# Side-chain choices in a nanobody against a phage connector protein

Our target is the phage gp6-like head-tail connector protein.

Target sequence: MSVIDLATAKALLDVTHGFDDVKLQVLLDGAEAEAASYMNRPDLRGPWHAEGDSNSPPSSESAVPADVVLGVMLLMQAVYQAPPDDVPKLRAAAEVKLSPRRLGMGV

Starting nanobody, numbered sequentially along the chain: EVQLVESGGGLVQPGRSLTLSCAASGFTHDEIIFGWYRQAPGKQRELVAAIYRRYTNYADSVKGRFTISRDNAKNSIYLQMNSLRPEDTALYYCAADDLLLRRSYWGQGTQVTVSS

Computed backbone of the complex, before any changes:
Amino acid sequence: MSVIDLATAKALLDVTHGFDDVKLQVLLDGAEAEAASYMNRPDLRGPWHAEGDSNSPPSSESAVPADVVLGVMLLMQAVYQAPPDDVPKLRAAAEVKLSPRRLGMGV
Amino acid sequence: EVQLVESGGGLVQPGRSLTLSCAASGFTHDEIIFGWYRQAPGKQRELVAAIYRRYTNYADSVKGRFTISRDNAKNSIYLQMNSLRPEDTALYYCAADDLLLRRSYWGQGTQVTVSS
Repeated sequence: MSVIDLATAKALLDVTHGFDDVKLQVLLDGAEAEAASYMNRPDLRGPWHAEGDSNSPPSSESAVPADVVLGVMLLMQAVYQAPPDDVPKLRAAAEVKLSPRRLGMGV
Repeated sequence: EVQLVESGGGLVQPGRSLTLSCAASGFTHDEIIFGWYRQAPGKQRELVAAIYRRYTNYADSVKGRFTISRDNAKNSIYLQMNSLRPEDTALYYCAADDLLLRRSYWGQGTQVTVSS
């Protein structure tokens, strides 16, 4: 089950119908797992630093950061909507959004 | 050549169970969503279960009664249907969406009839 709700994902993809909801949920689950793996995290539940402030204490009660949401959505767009020729650049853009939240980069 | 072949449909009484099978061959990668669709006479086709990697989801009308699963060693996708109701009567299709090629593939369908 995704941390980002499906309604939010649909709004960002501009999907206004419910006919694909069963499929879109499994794609969202897959995109979240891929984003988490890229960031060296088990999932997207946190804890998270405040956006733009890696020196603040991270919190498990913080919402998923906007840059993480955008990264997940770029991965989801790459598999749901994008022409195949656009896939590599969407995936590269997703990495740019996710990279500041990667764990384990200090070694 | 991609092929999807369904089996396991039939006539069953309400409250009983059936397992549908889909033999899926010809795929060269695993970026594929498999799904079970159903279509009752005079109704639109609806997606009732989907599986992508280890992730599954279901239509509300079947949640808790139906289970989709995949056996990669057998190249097969299953739909376990428990507590069947007359409104589950439909032609059931196995379908695959290849996410790399942007192609959809469909089986021929297998009939499930739930009646006394």

All the structures and outcomes we discuss are a model's predictions, plausible but untested by experiment.

## N57K

We begin in the binder's CDR2, replacing Asn57 with lysine. The asparagine hydrogen-bonds to the backbone of target Val22 and rests against Val22 and Gln25. Carrying N57K, the binder forms a far weaker predicted interaction than the starting sequence, which remains our working design. The model finds no convincing placement for the variant. Lysine is probably too long to reproduce that close backbone bond.

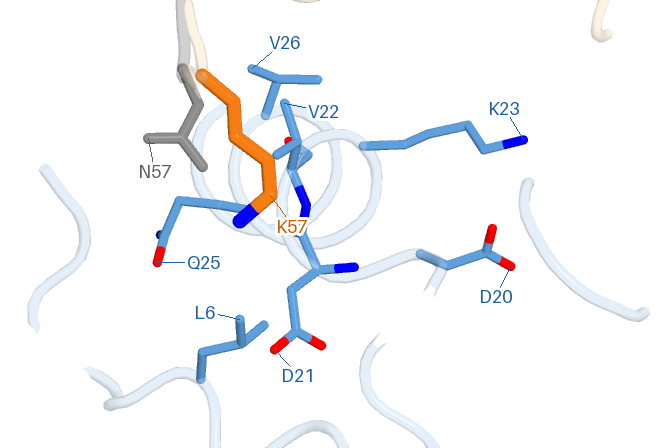
N57K overlaid on the earlier pose, with the old side chain gray, the new one orange, and target residues, including Val22 and Gln25, blue. Here and below, any dashes link polar atoms that lie close in one sampled model; only those that persist from model to model count as bonds in the text.

## I33E

In CDR1, Ile33 lies against the target's Lys23 and Leu27. For the binder carrying I33E, predicted association is heavily disfavored relative to the working design. No reliable complex emerges. You might expect glutamate to pair with that lysine, but putting a charge in place of a hydrophobic contact likely costs more.

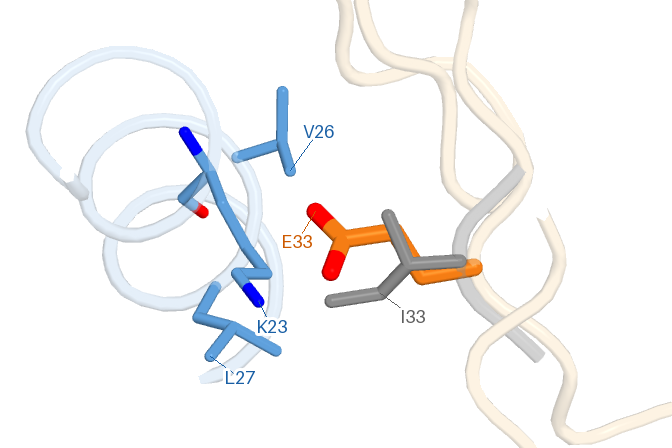
I33E superimposed on the earlier pose, beside target Lys23, Val26 and Leu27.

## R102Y

Over in CDR3, Arg102 hydrogen-bonds to the target backbone at Ala78 and Ala82 and touches Pro84. R102Y leaves the nanobody a weaker predicted binder than the working design. Its position on the target becomes uncertain. Presumably a rigid ring serves this helix end less well than a flexible, positively charged donor.

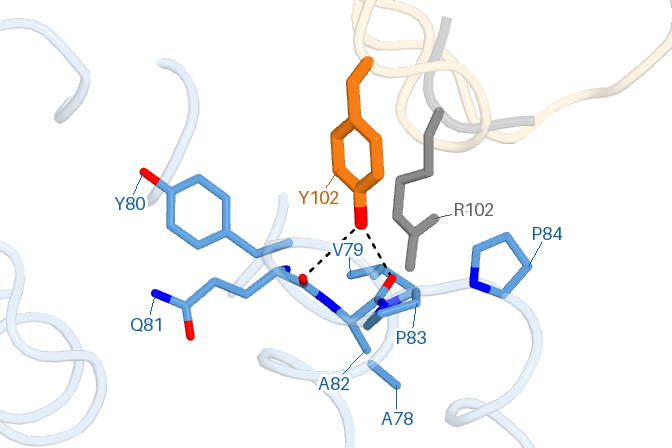
R102Y beside the target stretch from Ala78 to Pro84.

## H29N+I32V

This variant replaces His29 and Ile32, CDR1 residues with no lasting target contact. With H29N+I32V, the modelled interaction roughly matches that of the working design, and we leave the pair behind. Neither new residue engages the target steadily, which may be why so little changes. Elsewhere, binder Arg102 adds a hydrogen bond to the backbone of target Val79.

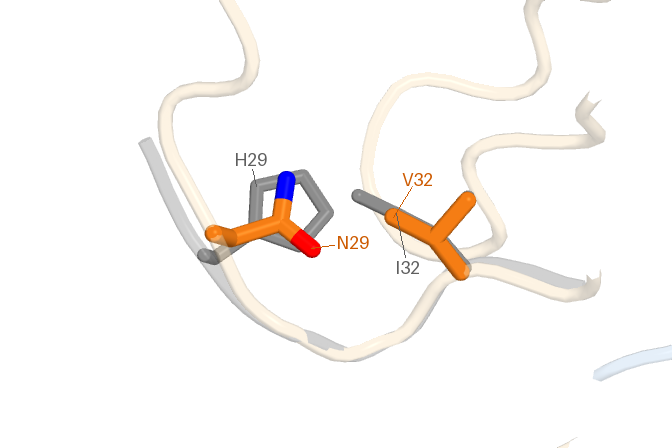
H29N+I32V, with no target residue near enough to draw.

## I32V+R102K

Now the replacement of Ile32 comes with lysine in place of Arg102, the binder's link to target Ala78, Ala82 and Pro84. With I32V+R102K, computed association is favored over the working design, so we carry both forward.

Val32 has no steady contact, while Lys102 keeps arginine's partners and also bonds to the backbone of target Val79. A compact charged tip may suit the carbonyls at this helix end. However, the Val79 bond also appears in the previous variant without a benefit, and neither replacement is tested alone, so the credit stays with the pair.

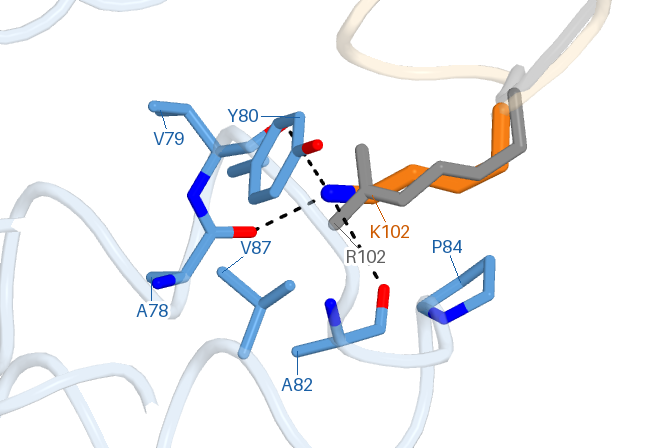
R102K among target Ala78, Val79, Ala82 and Pro84.

## N57K on top of I32V+R102K

We return to binder Asn57, still bonded to the backbone of target Val22 and touching Gln25. N57K is predicted to leave a much weaker binder than the new working design. Again there is no dependable binding arrangement, suggesting that the short amide matters in both backgrounds.

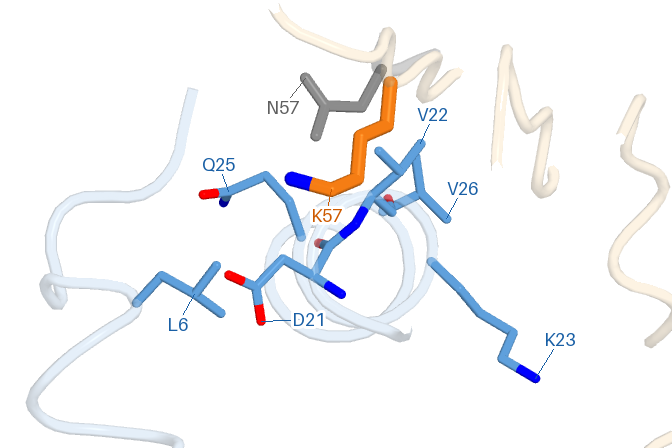
N57K overlaid on the earlier pose, near target Val22, Gln25 and Val26.

## A50M+D97S

Here we replace binder Ala50, which touches target Val26, and binder Asp97, which forms a salt bridge with target Lys23. Carrying A50M+D97S, the binder is expected to interact far more weakly than the working design. The model cannot settle on a complex. Methionine may crowd the interface, and serine gives up the charge pair, but we cannot separate those effects.

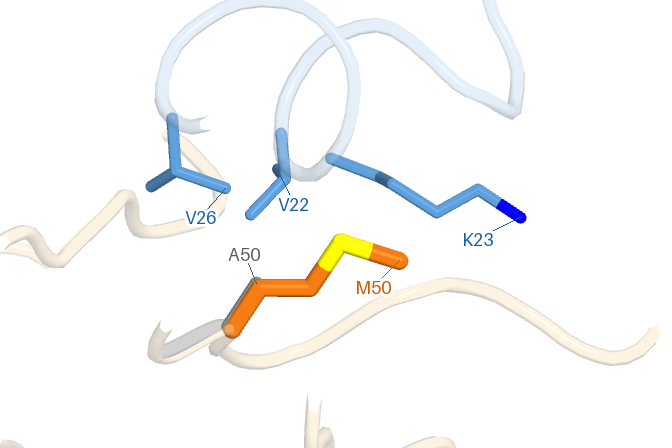
A50M superimposed on the earlier pose, facing target Val22, Lys23 and Val26.

## D97Y

This time Asp97, the binder's partner for target Lys23, changes alone. With D97Y, predicted association is strongly disfavored relative to the working design. No trustworthy placement results. The lost salt bridge is a likely cause, although tyrosine's bulk could contribute.

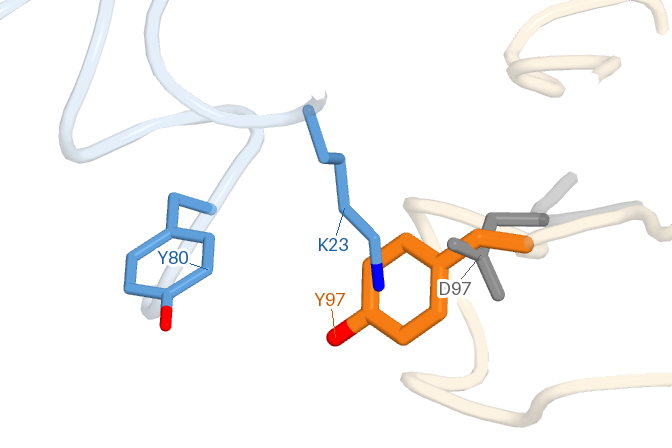
D97Y with target Lys23 and Tyr80.

## Y55F

In CDR2, Tyr55 lies along a target helix, over Val26, Asp29, Gly30 and Ala33. Phenylalanine removes just its hydroxyl. Y55F makes the nanobody a stronger predicted binder, and this becomes our working design.

Phe55 touches the same residues, so the contacts alone do not explain the gain. Perhaps the flat patch around glycine and alanine suits a ring with no polar group to pull out of water.

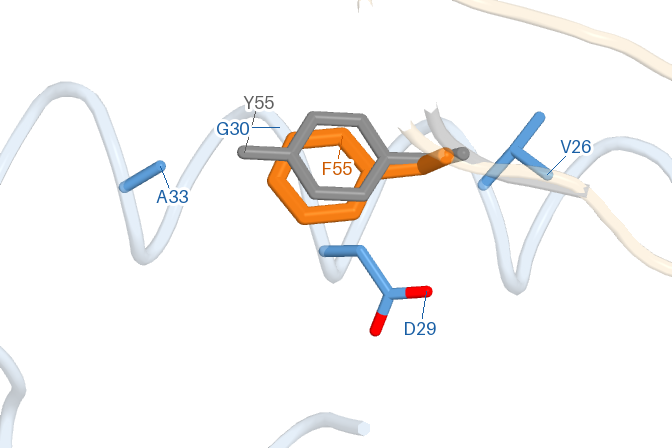
Y55F against target Val26, Asp29, Gly30 and Ala33.

## L99R

In CDR3, Leu99 makes a hydrophobic contact with target Leu27. Carrying L99R, the binder forms a stronger modelled interaction than the working design, and we keep the replacement.

Arg99 now lies against target Val79 and Tyr80 and hydrogen-bonds to their backbone. There is a trade: binder Tyr52 loses target Gly30, and binder Lys102 loses its bond to Val79 and its contact with Pro84. The new grip on the helix end seems to outweigh those losses.

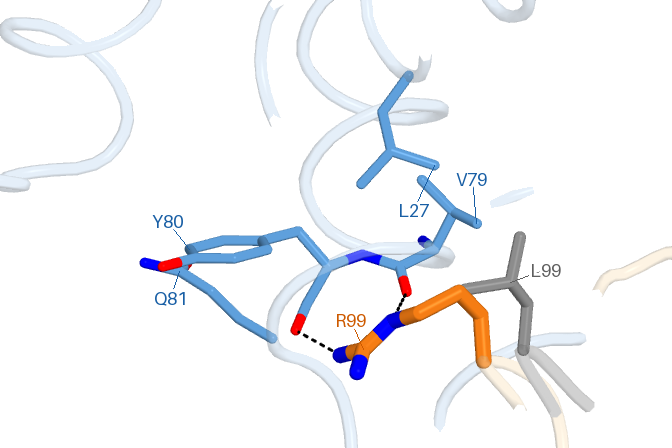
L99R with target Leu27, Val79, Tyr80 and Gln81.

## Y52W+F55N

Next we replace two CDR2 rings. Tyr52 touches target Val26 and Leu27, while Phe55 covers the patch from Val26 to Ala33. For the binder carrying Y52W+F55N, computed association is disfavored relative to the working design.

Trp52 keeps tyrosine's contacts and reaches target Val79, but Asn55 touches only Asp29. Binder Arg53 gains a salt bridge to target Glu34, and binder Asn57 shifts its packing from Val22 to Val26. Losing the ring at 55 may outweigh the additions, though tryptophan could share the blame.

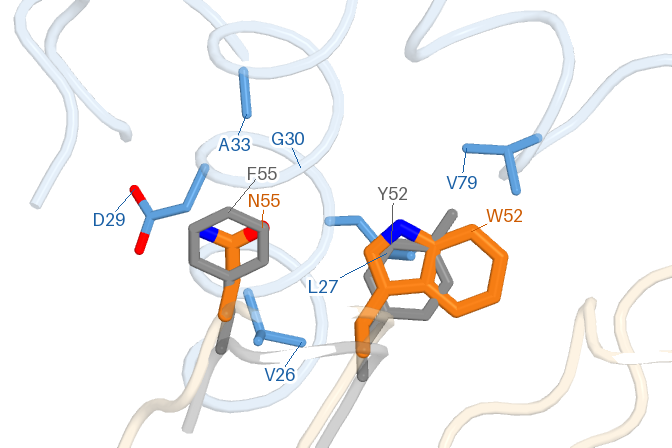
Y52W+F55N with target Val26, Leu27, Asp29, Gly30, Ala33 and Val79.

## Y52F

What about removing only the hydroxyl from binder Tyr52, next to target Val26 and Leu27? Y52F leaves an about equally good predicted binder, so the working design keeps tyrosine. Phe52 holds those contacts and adds target Gly30, which suggests that the ring does most of the work.

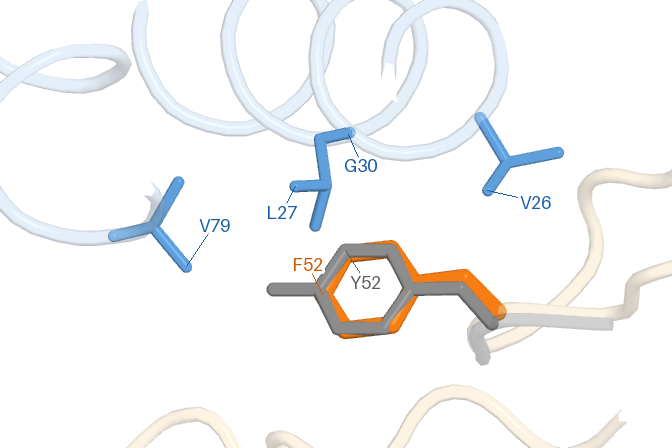
Y52F near target Val26, Leu27, Gly30 and Val79.

## R99W

Tryptophan now replaces binder Arg99, which touches target Val79 and Tyr80 and bonds to their backbone. With R99W, the predicted interaction is far weaker than that of the working design.

Trp99 merely rests on Val79. Binder Tyr52 regains target Gly30, and binder Lys102 regains Val79 and Pro84, but apparently these cannot make up for arginine's charge and hydrogen bonds.

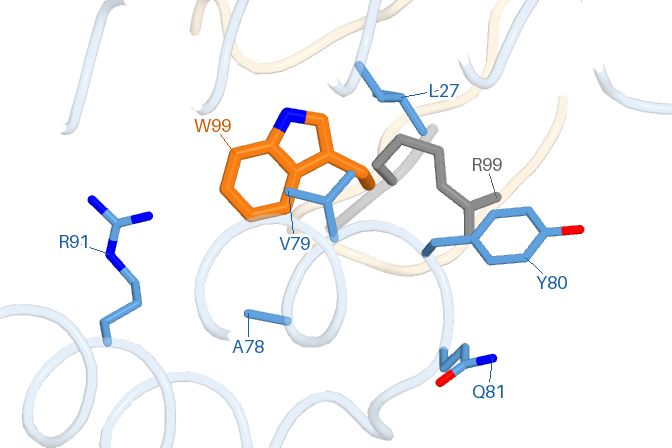
R99W amid target residues including Leu27, Val79, Tyr80 and Arg91.

## A59I+R99Y

This variant replaces binder Ala59, which only grazes target Val22, along with Arg99, our link to target Val79 and Tyr80. With A59I+R99Y, modelled association is less favorable than for the working design.

Ile59 still just brushes Val22. Tyr99 meets target Leu27 and Val79 without the backbone bonds. Elsewhere, binder Ile33 picks up target Val26, Tyr52 recovers target Gly30, and Lys102 bonds to target Val79 again. Losing arginine is the likelier cause, given R99W, although this pair does not isolate it.

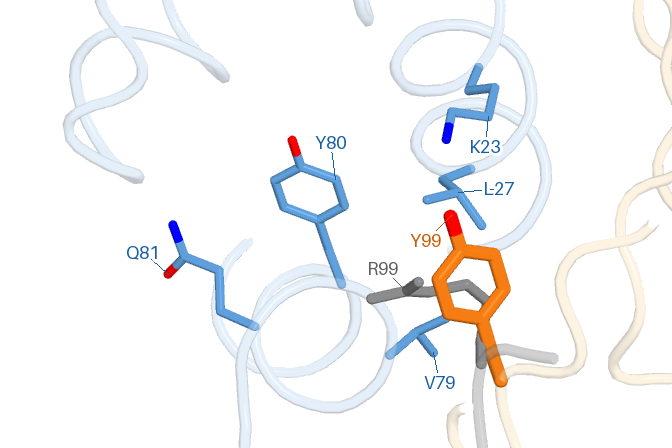
R99Y with target Lys23, Leu27, Val79, Tyr80 and Gln81.

## Y52R

Back at binder Tyr52, arginine replaces the ring that contacts target Val26 and Leu27. Y52R is expected to leave a far weaker binder than the working design. The model yields no well-defined complex. A charged group is probably a poor match for these hydrophobic neighbors.

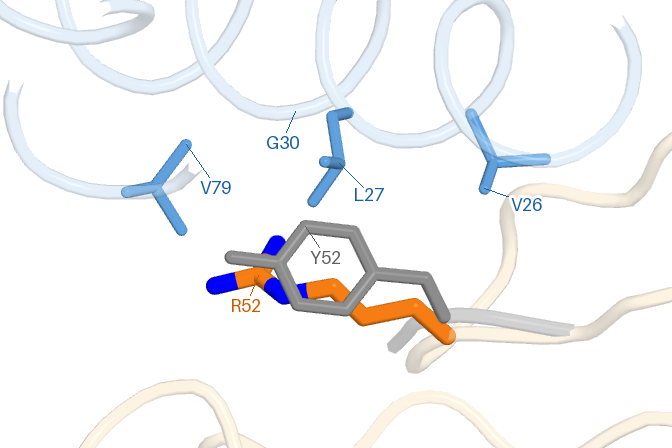
Y52R overlaid on the earlier pose, by target Val26, Leu27, Gly30 and Val79.

## A50V

In the working design, binder Ala50 only skims target Val22 and Val26. Carrying A50V, the binder forms a predicted interaction about equal to that of the working design, so alanine stays. Val50 sits more closely against both residues, and binder Tyr37 gains a hydrogen bond to target Lys23. There seems to be room for valine, but the extra contacts bring no clear benefit.

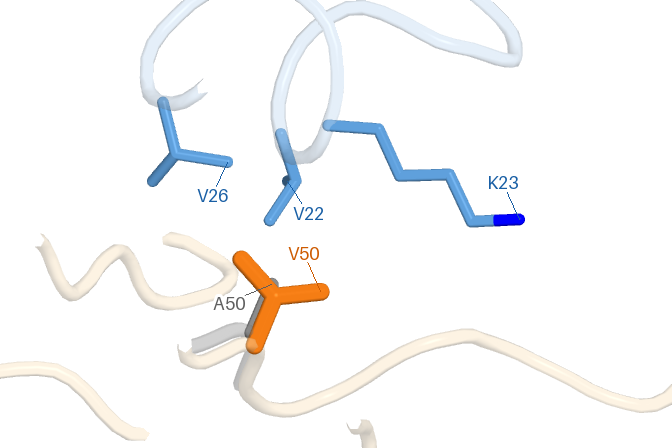
A50V facing target Val22, Lys23 and Val26.

## I32V+Y55F+L99R+R102K

The best design overall carries I32V+Y55F+L99R+R102K. It is predicted to bind far better than the starting nanobody, and its interface is modelled with confidence.

Final sequence: EVQLVESGGGLVQPGRSLTLSCAASGFTHDEVIFGWYRQAPGKQRELVAAIYRRFTNYADSVKGRFTISRDNAKNSIYLQMNSLRPEDTALYYCAADDRLLKRSYWGQGTQVTVSS

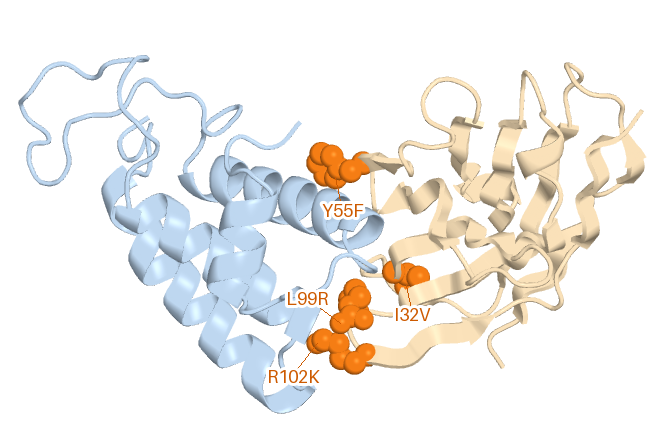
The whole final complex, with the target pale blue, the binder pale orange, and side chains that differ from the start as orange spheres.

So what does this target want? Along its helix from Val22 to Ala33, the predictions favor hydrophobic cover from the binder: Ile33, tyrosine or phenylalanine at 52, and phenylalanine at 55. Framework Leu47 also contacts this helix, though no variant tests it. Alongside these, they favor two short polar binder residues, Asn57 for the backbone of target Val22 and Asp97 for the charge of target Lys23.

At the target's helix end, from Ala78 to Ala82, they favor flexible, positively charged donors that reach the backbone: binder Arg99, and Lys102, which arrives together with Val32.

They argue against glutamate at binder position 33, arginine at 52, lysine at 57, and the aromatic replacements tried at 97, 99 and 102, as well as the pairs A50M+D97S and Y52W+F55N. Added contacts alone do not reliably improve predicted binding, so look first at whether each side chain's chemistry suits the surface it meets.